# Designing a minibinder against a CobQ/CobB/MinD/ParA nucleotide binding domain-containing protein

Target, from a marine sediment metagenome: MVIETVDILIIVSDISIRSVETAATISKSAKKFTKYKKFGVILNRVKGDIDYIMEKLEDLKLPLLAKIPEDDIVTEYELKGKPIIEIPENSRSFLAINKIIKDLFEFQ

Starting binder: MRLLLIATSGDDVSDEEFRRTVALLFAAARRAGLRVRADPRPEQEERDELGRTIRIRVAVLDIRRPDEQ

Predicted starting complex, target first:
């Protein structure tokens, strides 16, 4: 097992109960072998009402760092083989990710 | 700033979804004028409390202001 020293430990999960439960399992393992200052979850492909997912995160004591919405532009780029690094700045997922970067840098 | 991104593979978060998330973070950092490096790590396995095997994808992102290097 490789020990990592990082500023922020991030677990990526989708909006299913199983994925959030797996995130809790991963967090227990990762905390044994990672030194970090901040920990949390990013929810991927967010769509619809996720109140019970938010409730599950609270029950499992998993802080939420961000929600990345489902994004048709990202899907189009992948289907057409276009590089994700060229995604338009007005895509919903890019806007969400850009906010994550800004928030995390200001936190330090 | 060093981020450690972790996701399970398989049923919930696919390899493609994980790579997409890493790519979006990389792109956002680059367009914000930051220096960024993304380094994948070897895939790992763990067991949950029910004994089920979960596969874990790992990547490290190193994001720095240009004047910090």
């Amino acid at each position: 097992m490789v020990i990592e020293t990082v500023d922020i430990l991030i677990i990526v999960s989708d909006i299913s109960i199983r994925s959030v439960e797996t995130a809790a399992t991963i967090s227990k393992s990762a905390k044994k072998f990672t030194k970090y200052k901040k920990f949390g979850v990013i929810l991927n492909r967010v769509k619809g009402d996720i109140d019970y997912i938010m409730e599950k995160l609270e029950d499992l004591k998993l802080p939420l760092l961000a929600k990345i919405p489902e994004d048709d532009i990202v899907t189009e780029y992948e289907l057409k083989g276009k590089p994700i690094i060229e995604i338009p700045e007005n895509s919903r997922s890019f806007l969400a990710i850009n906010k994550i970067i800004k928030d995390l840098f200001e936190f330090q | 700033m060093r981020l450690l991104l972790i996701a399970t593979s398989g049923d919930d978060v696919s390899d493609e979804e994980f790579r997409r998330t890493v790519a979006l973070l990389f792109a956002a950092a680059r367009r914000a004028g930051l220096r960024v490096r993304a380094d994948p790590r070897p895939e790992q396995e763990e067991r949950d409390e029910l004994g089920r095997t979960i596969r874990i994808r790992v990547a490290v992102l190193d994001i720095r202001r240009p004047d910090e290097q």

All structures and binding changes here are computed predictions, not experimental observations.

## Methionine 1 to tyrosine, leucine 5 to tryptophan, valine 13 to tyrosine

The starting binder is our reference. Its Met1 touches the target's Leu104 and Phe105, its Leu5 touches Ile10, and its loop residue Val13 touches Val12 and Ser13. Throughout, substituted residues are the binder's and their partners are the target's. What do you predict for complex formation?

Result: It is predicted to be disfavoured. Tyr1 adds Ile8, Trp5 adds Val12 and Ile42, and Tyr13 trades its packing for a hydrogen bond to Asn44. Neighbouring binder residues lose contacts, so the rings may crowd the interface.

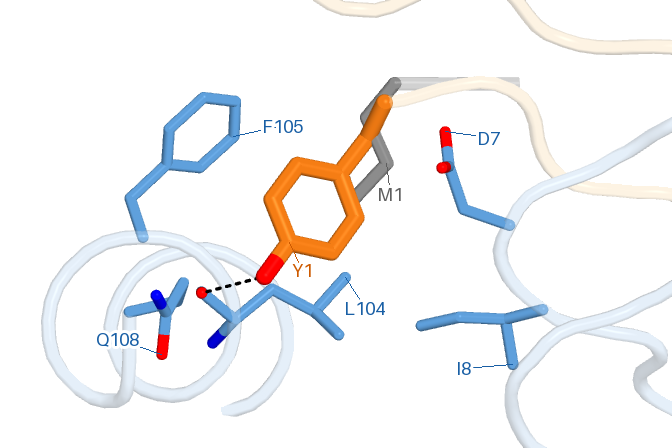
Methionine 1 to tyrosine near the target's Leu104 and Phe105, with the old side chain gray, the new one orange and target residues blue. Each close-up shows one of several predicted models, with close polar atoms joined by dashes; the text goes by what most predictions agree on, which may be fewer bonds.

## Arginine 31 to glycine, isoleucine 54 to lysine, arginine 65 to proline

Arg31, on the binder's helix, hydrogen-bonds to the backbone of Ile85 and Ile87. Ile54 grazes Thr25 and Ile26, and Arg65 rests against Phe105. Is this mutant predicted to bind more weakly or more strongly?

Result: More weakly, the model predicts. Gly31 only brushes Glu89, and the other two make no lasting contact. Losing the hydrogen bonds plausibly hurts, and glycine and proline may unsettle the helix and strand.

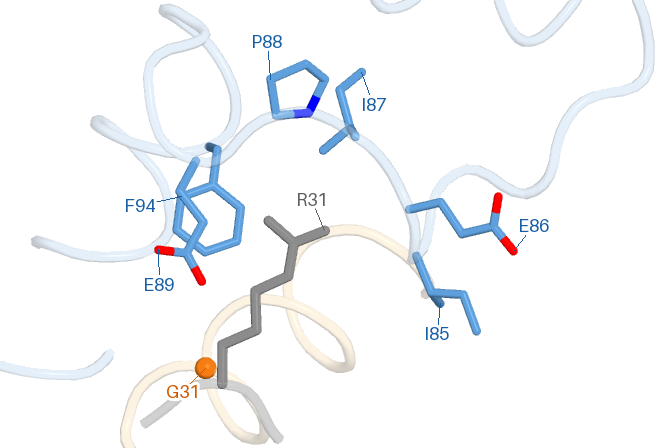
Arginine 31 to glycine beside the target's Ile85, Ile87 and Glu89.

## Leucine 5 to methionine

Leu5, on the binder's first strand, lies against Ile10. Is this substitution expected to enhance or reduce affinity?

Result: Expected to do neither. Met5 keeps that contact, so a similarly sized hydrophobic side chain seems to serve equally. The reference stays.

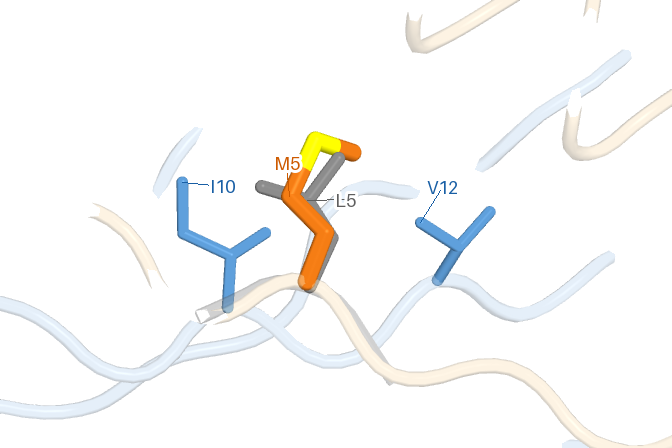
Leucine 5 to methionine beside the target's Ile10 and Val12.

## Methionine 1 to isoleucine, isoleucine 63 to threonine, arginine 64 to aspartate

Met1 and Ile63 both contact Phe105, which Arg64 only skims. Does this mutant enhance predicted binding?

Result: No, predicted binding falls. Ile1 keeps its partners and adds Asp7, but Thr63 hardly reaches Phe105 and Asp64 leaves it. Thinner cover over that ring is a possible cause.

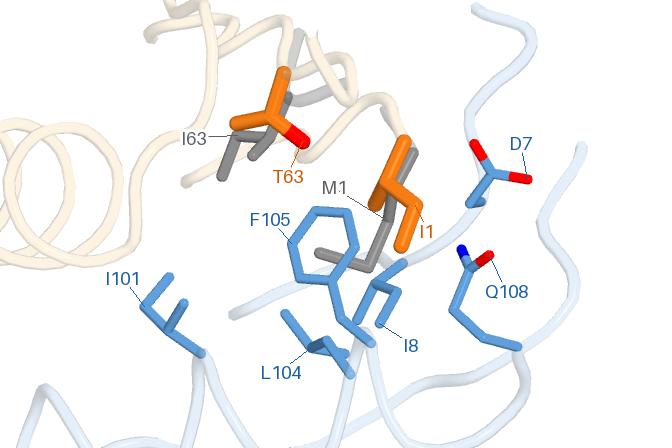
Methionine 1 to isoleucine and isoleucine 63 to threonine around the target's Leu104 and Phe105.

## Methionine 1 to isoleucine, glutamate 17 to arginine, arginine 47 to methionine

Met1 meets Leu104 and Phe105, Glu17 forms a salt bridge with Arg45, and Arg47 has no stable partner. How should complex formation respond?

Result: It is predicted to be disfavoured. Ile1 gains contacts and Met47 grazes Thr25. Arg17 pairs with Asp14 but faces the like charge of Arg45, while the binder's Asp11 and Asp12 lose their salt bridges to Arg18. The charge reversal may be responsible.

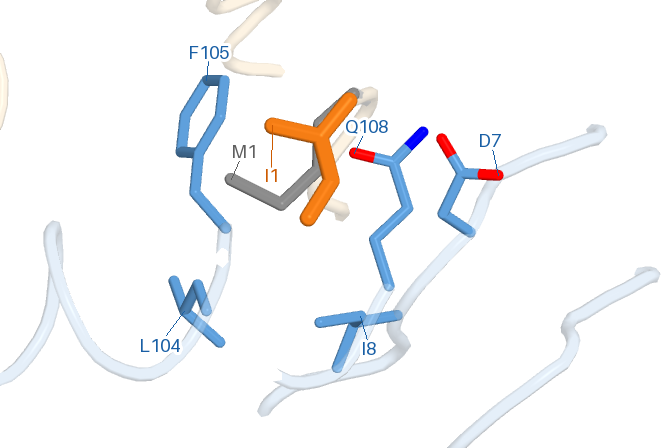
Methionine 1 to isoleucine among the target's Asp7, Ile8, Leu104, Phe105 and Gln108.

## Valine 13 to phenylalanine, arginine 31 to histidine, isoleucine 63 to valine

Val13 contacts Val12 and Ser13, Arg31 holds the backbone of Ile85 and Ile87, and Ile63 meets Phe105. Is the predicted binding weaker, or stronger?

Result: It is predicted to be weaker. Phe13 finds no partner, while Val63 retains Phe105. His31 hydrogen-bonds to Glu89 but gives up the backbone bonds, perhaps because it lacks arginine's reach.

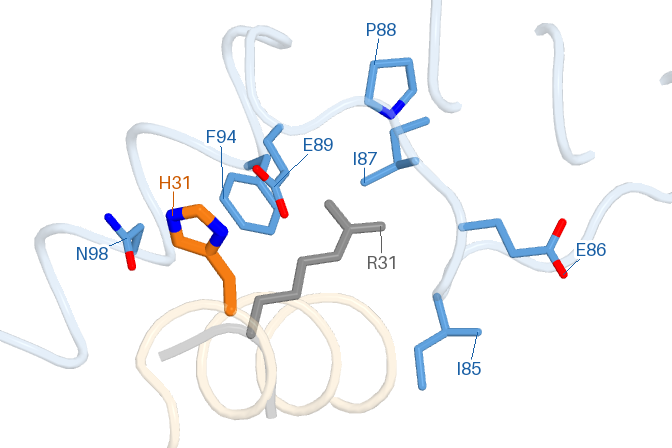
Arginine 31 to histidine near the target's Ile85, Ile87, Glu89 and Phe94.

## Leucine 4 to isoleucine, aspartate 11 to glutamine, valine 13 to histidine

Leu4 pairs its backbone with Ile8 and Ile10 and touches Glu4, Val6, Leu9 and Thr34. Asp11 bridges to Arg18, and Val13 meets Val12 and Ser13. Should we expect enhanced or reduced affinity?

Result: Neither is expected, so the reference stands. Ile4 loses only Thr34 and preserves the strand pairing. Gln11 and His13 both disengage, suggesting that these loop contacts contribute little.

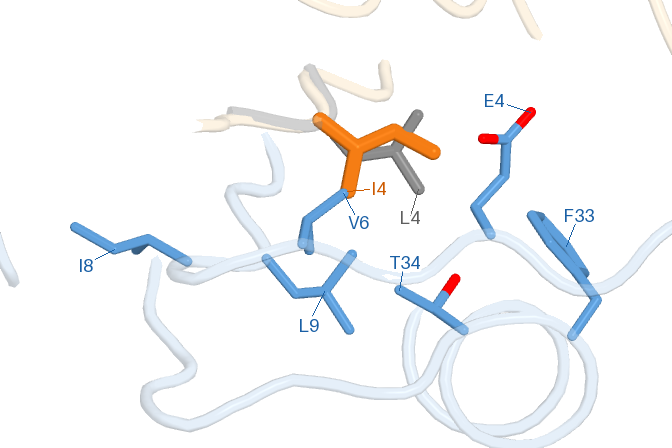
Leucine 4 to isoleucine beside the target's Val6, Leu9 and Thr34.

## Leucine 25 to arginine, glutamate 49 to isoleucine, arginine 65 to asparagine

The helix residue Leu25 sits against Ile97 and Ile101, Glu49 bridges to Lys28, and Arg65 contacts Phe105. Is modelled binding enhanced?

Result: No, it is predicted to be greatly reduced. Arg25 loses Ile101, the salt bridge goes, and Asn65 scarcely meets Phe105. Placing a charge among isoleucines is the likeliest cost, though it is not tested alone.

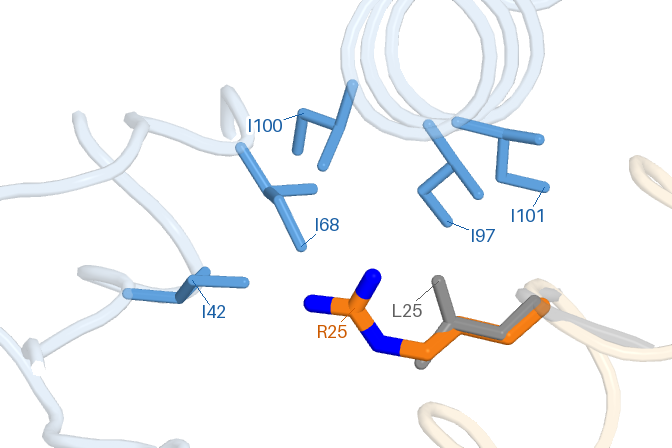
Leucine 25 to arginine near the target's Ile97, Ile100 and Ile101.

## Alanine 23 to valine

Ala23, on the helix, touches Ile84. What do you predict for complex formation?

Result: It is predicted to be unaffected, and the reference stays. Val23 also reaches Ile85, but the binder's Ala28 loses Ile97, so gain and loss may cancel.

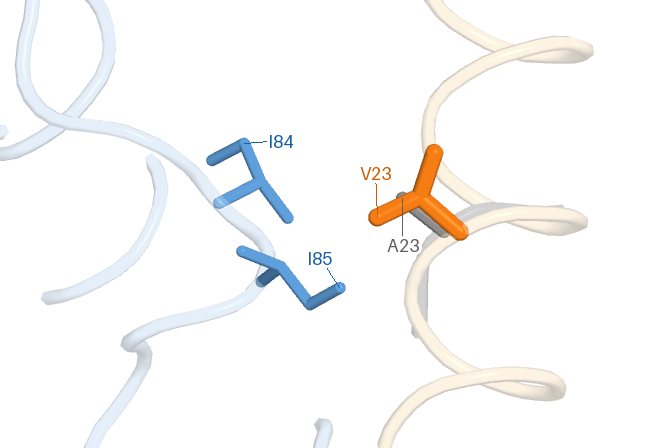
Alanine 23 to valine beside the target's Ile84 and Ile85.

## Arginine 20 to lysine, leucine 25 to phenylalanine, arginine 65 to lysine

Arg20 touches Val74 and bridges to Glu78, Leu25 meets Ile97 and Ile101, and Arg65 meets Phe105. Would predicted binding be weaker or stronger?

Result: Probably neither; the prediction roughly equals the reference, which stays. Lys20 keeps the bridge, Phe25 adds Ile100, and Lys65 still reaches Phe105. Each substitution conserves charge or hydrophobicity, which probably explains the tolerance.

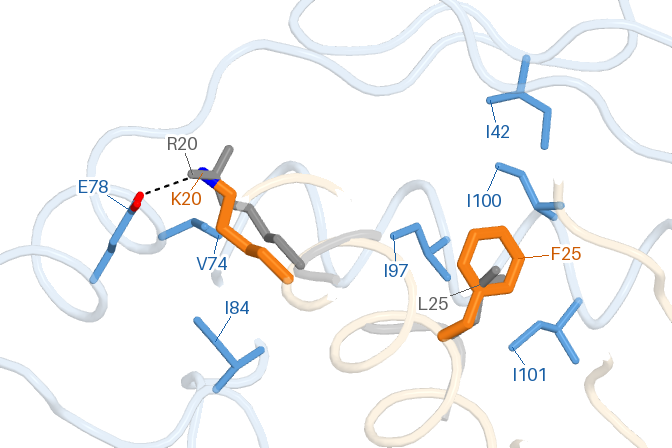
Arginine 20 to lysine and leucine 25 to phenylalanine near the target's Glu78, Ile97 and Ile101.

## Methionine 1 to valine, leucine 24 to tyrosine, isoleucine 63 to leucine

Met1 contacts Leu104 and Phe105, Leu24 contacts Ile84 and Ile97, and Ile63 contacts Phe105. Is this mutant expected to be affinity-enhancing or affinity-reducing?

Result: Expected to be reducing. Val1 trades Leu104 for Gln108, Tyr24 adds Val74, and Leu63 keeps Phe105. The contacts offer no clear explanation.

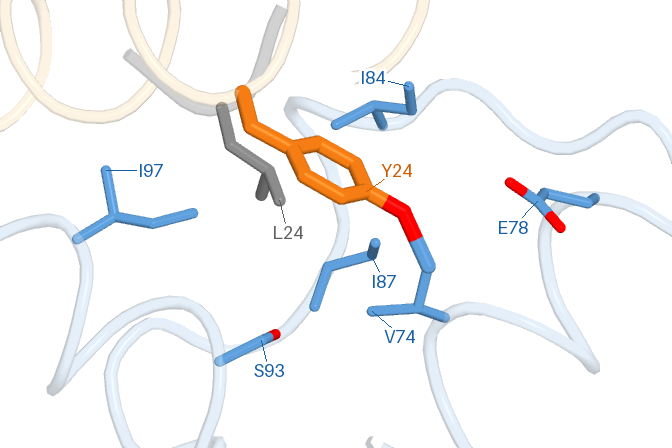
Leucine 24 to tyrosine among the target's Val74, Ile84 and Ile97.

## Isoleucine 6 to histidine

Ile6 touches Leu9 and Ile26 and pairs its backbone with Ile10 and Val12. Does this mutant enhance predicted binding?

Result: Yes, in the prediction, and it becomes the reference. His6 hydrogen-bonds to Glu4 and Thr34 and pairs with Ile8 and Ile10, where the binder's Leu4 used to sit. The strand has apparently slid by two residues, and the new polar partners may account for the gain.

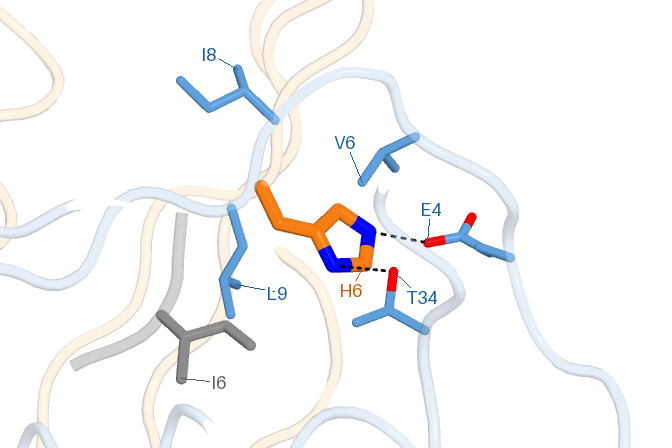
Isoleucine 6 to histidine near the target's Glu4 and Thr34, with the old binder laid onto the new pose.

## Threonine 8 to phenylalanine

In the new reference, Thr8 touches Leu9 and pairs with Ile10 and Val12. How should complex formation respond?

Result: No real change is predicted, and the reference stays. Phe8 reaches Ile26 but loses threonine's side-chain hydrogen bond to the Ile10 backbone, possibly an even trade.

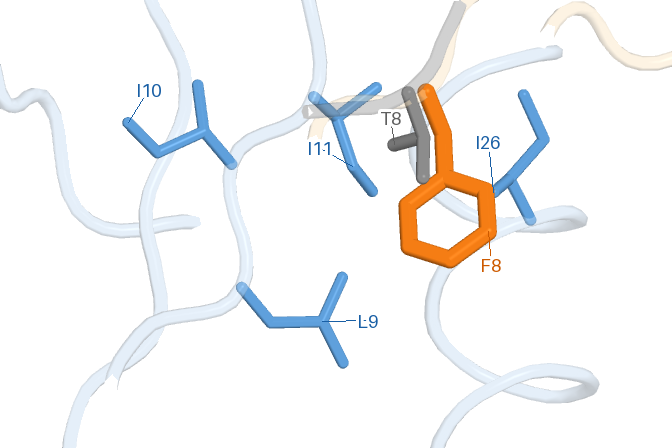
Threonine 8 to phenylalanine near the target's Leu9, Ile10 and Ile26.

## Valine 13 to arginine, glutamate 16 to glutamine, leucine 50 to aspartate

Val13 meets Val12 and Ser13, Glu16 lies near the like-charged Glu78, and Leu50 has no stable partner. Would the computed binding be weaker, or stronger?

Result: Roughly equal, by prediction, so none is kept. Gln16 hydrogen-bonds to Glu78, Arg13 approaches Arg45, and Asp50 stays free. One repulsion may simply replace another.

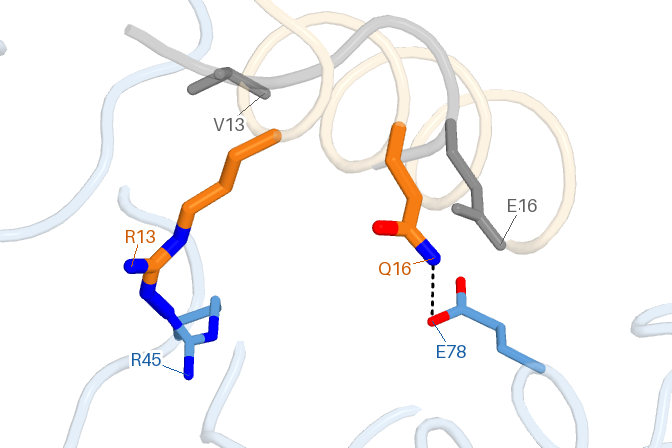
Valine 13 to arginine and glutamate 16 to glutamine near the target's Arg45 and Glu78, with the old binder laid onto the new pose.

## Alanine 7 to valine, threonine 8 to phenylalanine, glutamate 17 to aspartate

Ala7 grazes Ile10, Thr8 touches Leu9, and Glu17 bridges to Arg45. Is affinity expected to rise or fall?

Result: It is expected to rise, and all three enter the reference. Val7 settles against Ile10, Phe8 meets Ile11, Ile26 and Ala30, and Asp17 keeps the bridge while hydrogen-bonding to Asn44. Phe8 alone makes little difference, so the gain probably needs at least one of its companions.

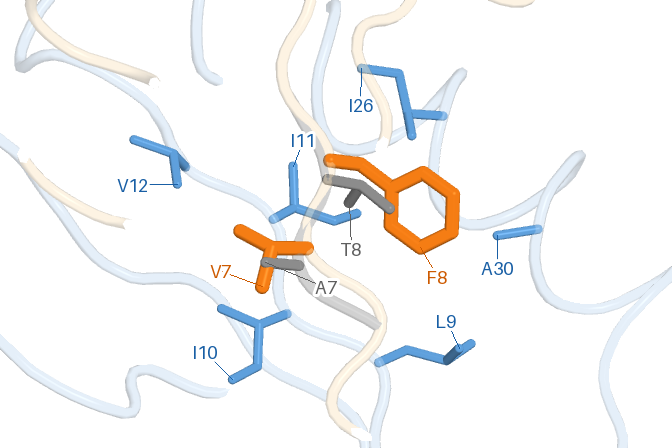
Threonine 8 to phenylalanine and alanine 7 to valine near the target's Ile10, Ile11, Ile26 and Ala30.

## Leucine 3 to isoleucine, valine 13 to arginine, alanine 32 to leucine

Leu3 now touches Val6, Leu104 and Phe105, Val13 meets Val12 and Ser13, and Ala32 has no lasting contact. Is modelled binding enhanced?

Result: Yes, the model predicts so, and this mutant becomes the reference. The pose shifts, returning the strand to its original pairing. Ile3 meets Ile10, Arg13 lies against Arg45 despite their like charges, and Leu32 reaches Ile101 and Lys102. The added helix packing may help, but the credit cannot be divided.

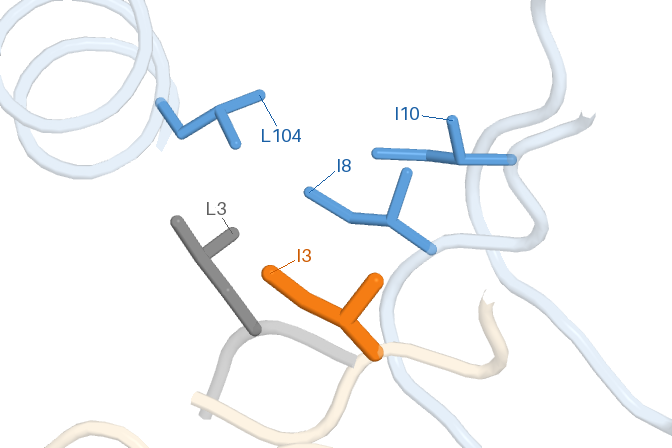
Leucine 3 to isoleucine near the target's Ile8, Ile10 and Leu104, with the old binder laid onto the new pose.

## Phenylalanine 8 to histidine, aspartate 39 to histidine, leucine 50 to glutamine

Phe8 now lies between the target's strand at Ile11 to Ser13 and its helix at Ser19 to Ile26. Asp39 is free, and Leu50 touches Arg18. What do you predict for complex formation?

Result: It is predicted to be unaffected, and the reference stays. His8 loses Ile11 but hydrogen-bonds to Ser19 and the Val12 backbone, which may compensate. Neither His39 nor Gln50 engages the target.

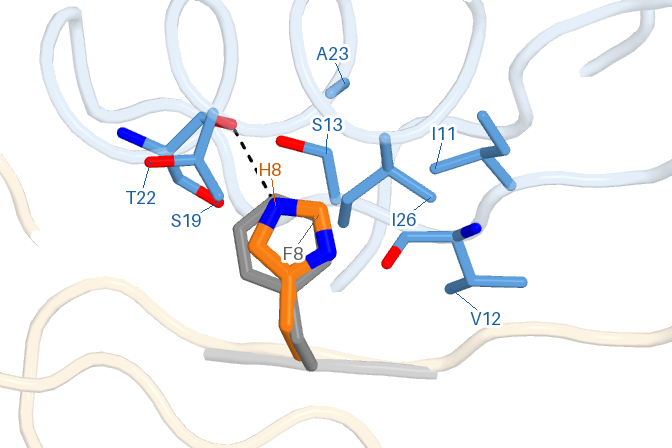
Phenylalanine 8 to histidine among the target's Ile11, Val12, Ser19 and Ile26.

## What the predictions favour

The best design carries Ile3, His6, Val7, Phe8, Arg13, Asp17 and Leu32. It is predicted to bind far better than the starting binder, with a confidently modelled interface.

Final binder: MRILLHVFSGDDRSDEDFRRTVALLFAAARRLGLRVRADPRPEQEERDELGRTIRIRVAVLDIRRPDEQ

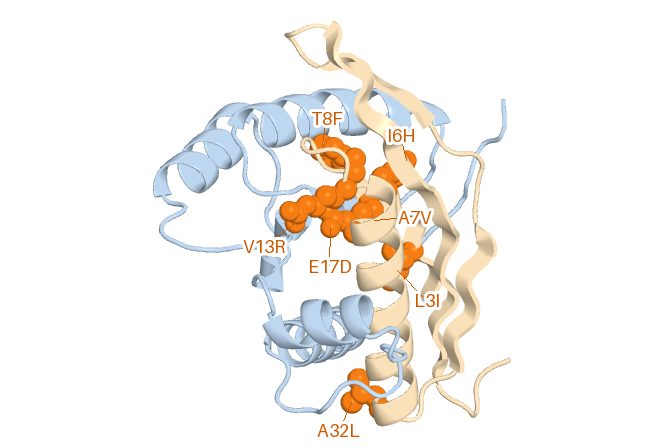
The whole final complex, with the target pale blue, the binder pale orange and side chains that differ from the start as orange spheres.

The predictions favour a binder strand that pairs with the target's Asp7 to Val12, with medium-sized hydrophobic side chains at binder positions 3, 4, 5 and 7. Histidine at 6 gives the only gain from a single substitution, although its polar contacts vanish in the final pose. Position 8 accepts a phenylalanine or histidine ring.

On the binder's helix, they favour hydrophobic residues at 24, 25 and 32, facing the target's Ile84, Ile97 and Ile101. Position 17 suits an acid opposite Arg45, position 20 a base opposite Glu78, and position 31 an arginine that reaches the backbone of Ile85 and Ile87. Around Phe105, they favour keeping the binder's Met1 and Ile63, with a long side chain at 65.

Judging from mutants with several substitutions, the things to avoid are a charge at 25, a positive residue at 17, a shorter side chain at 31 and lost cover over Phe105. Extra contacts alone do not ensure better predicted binding.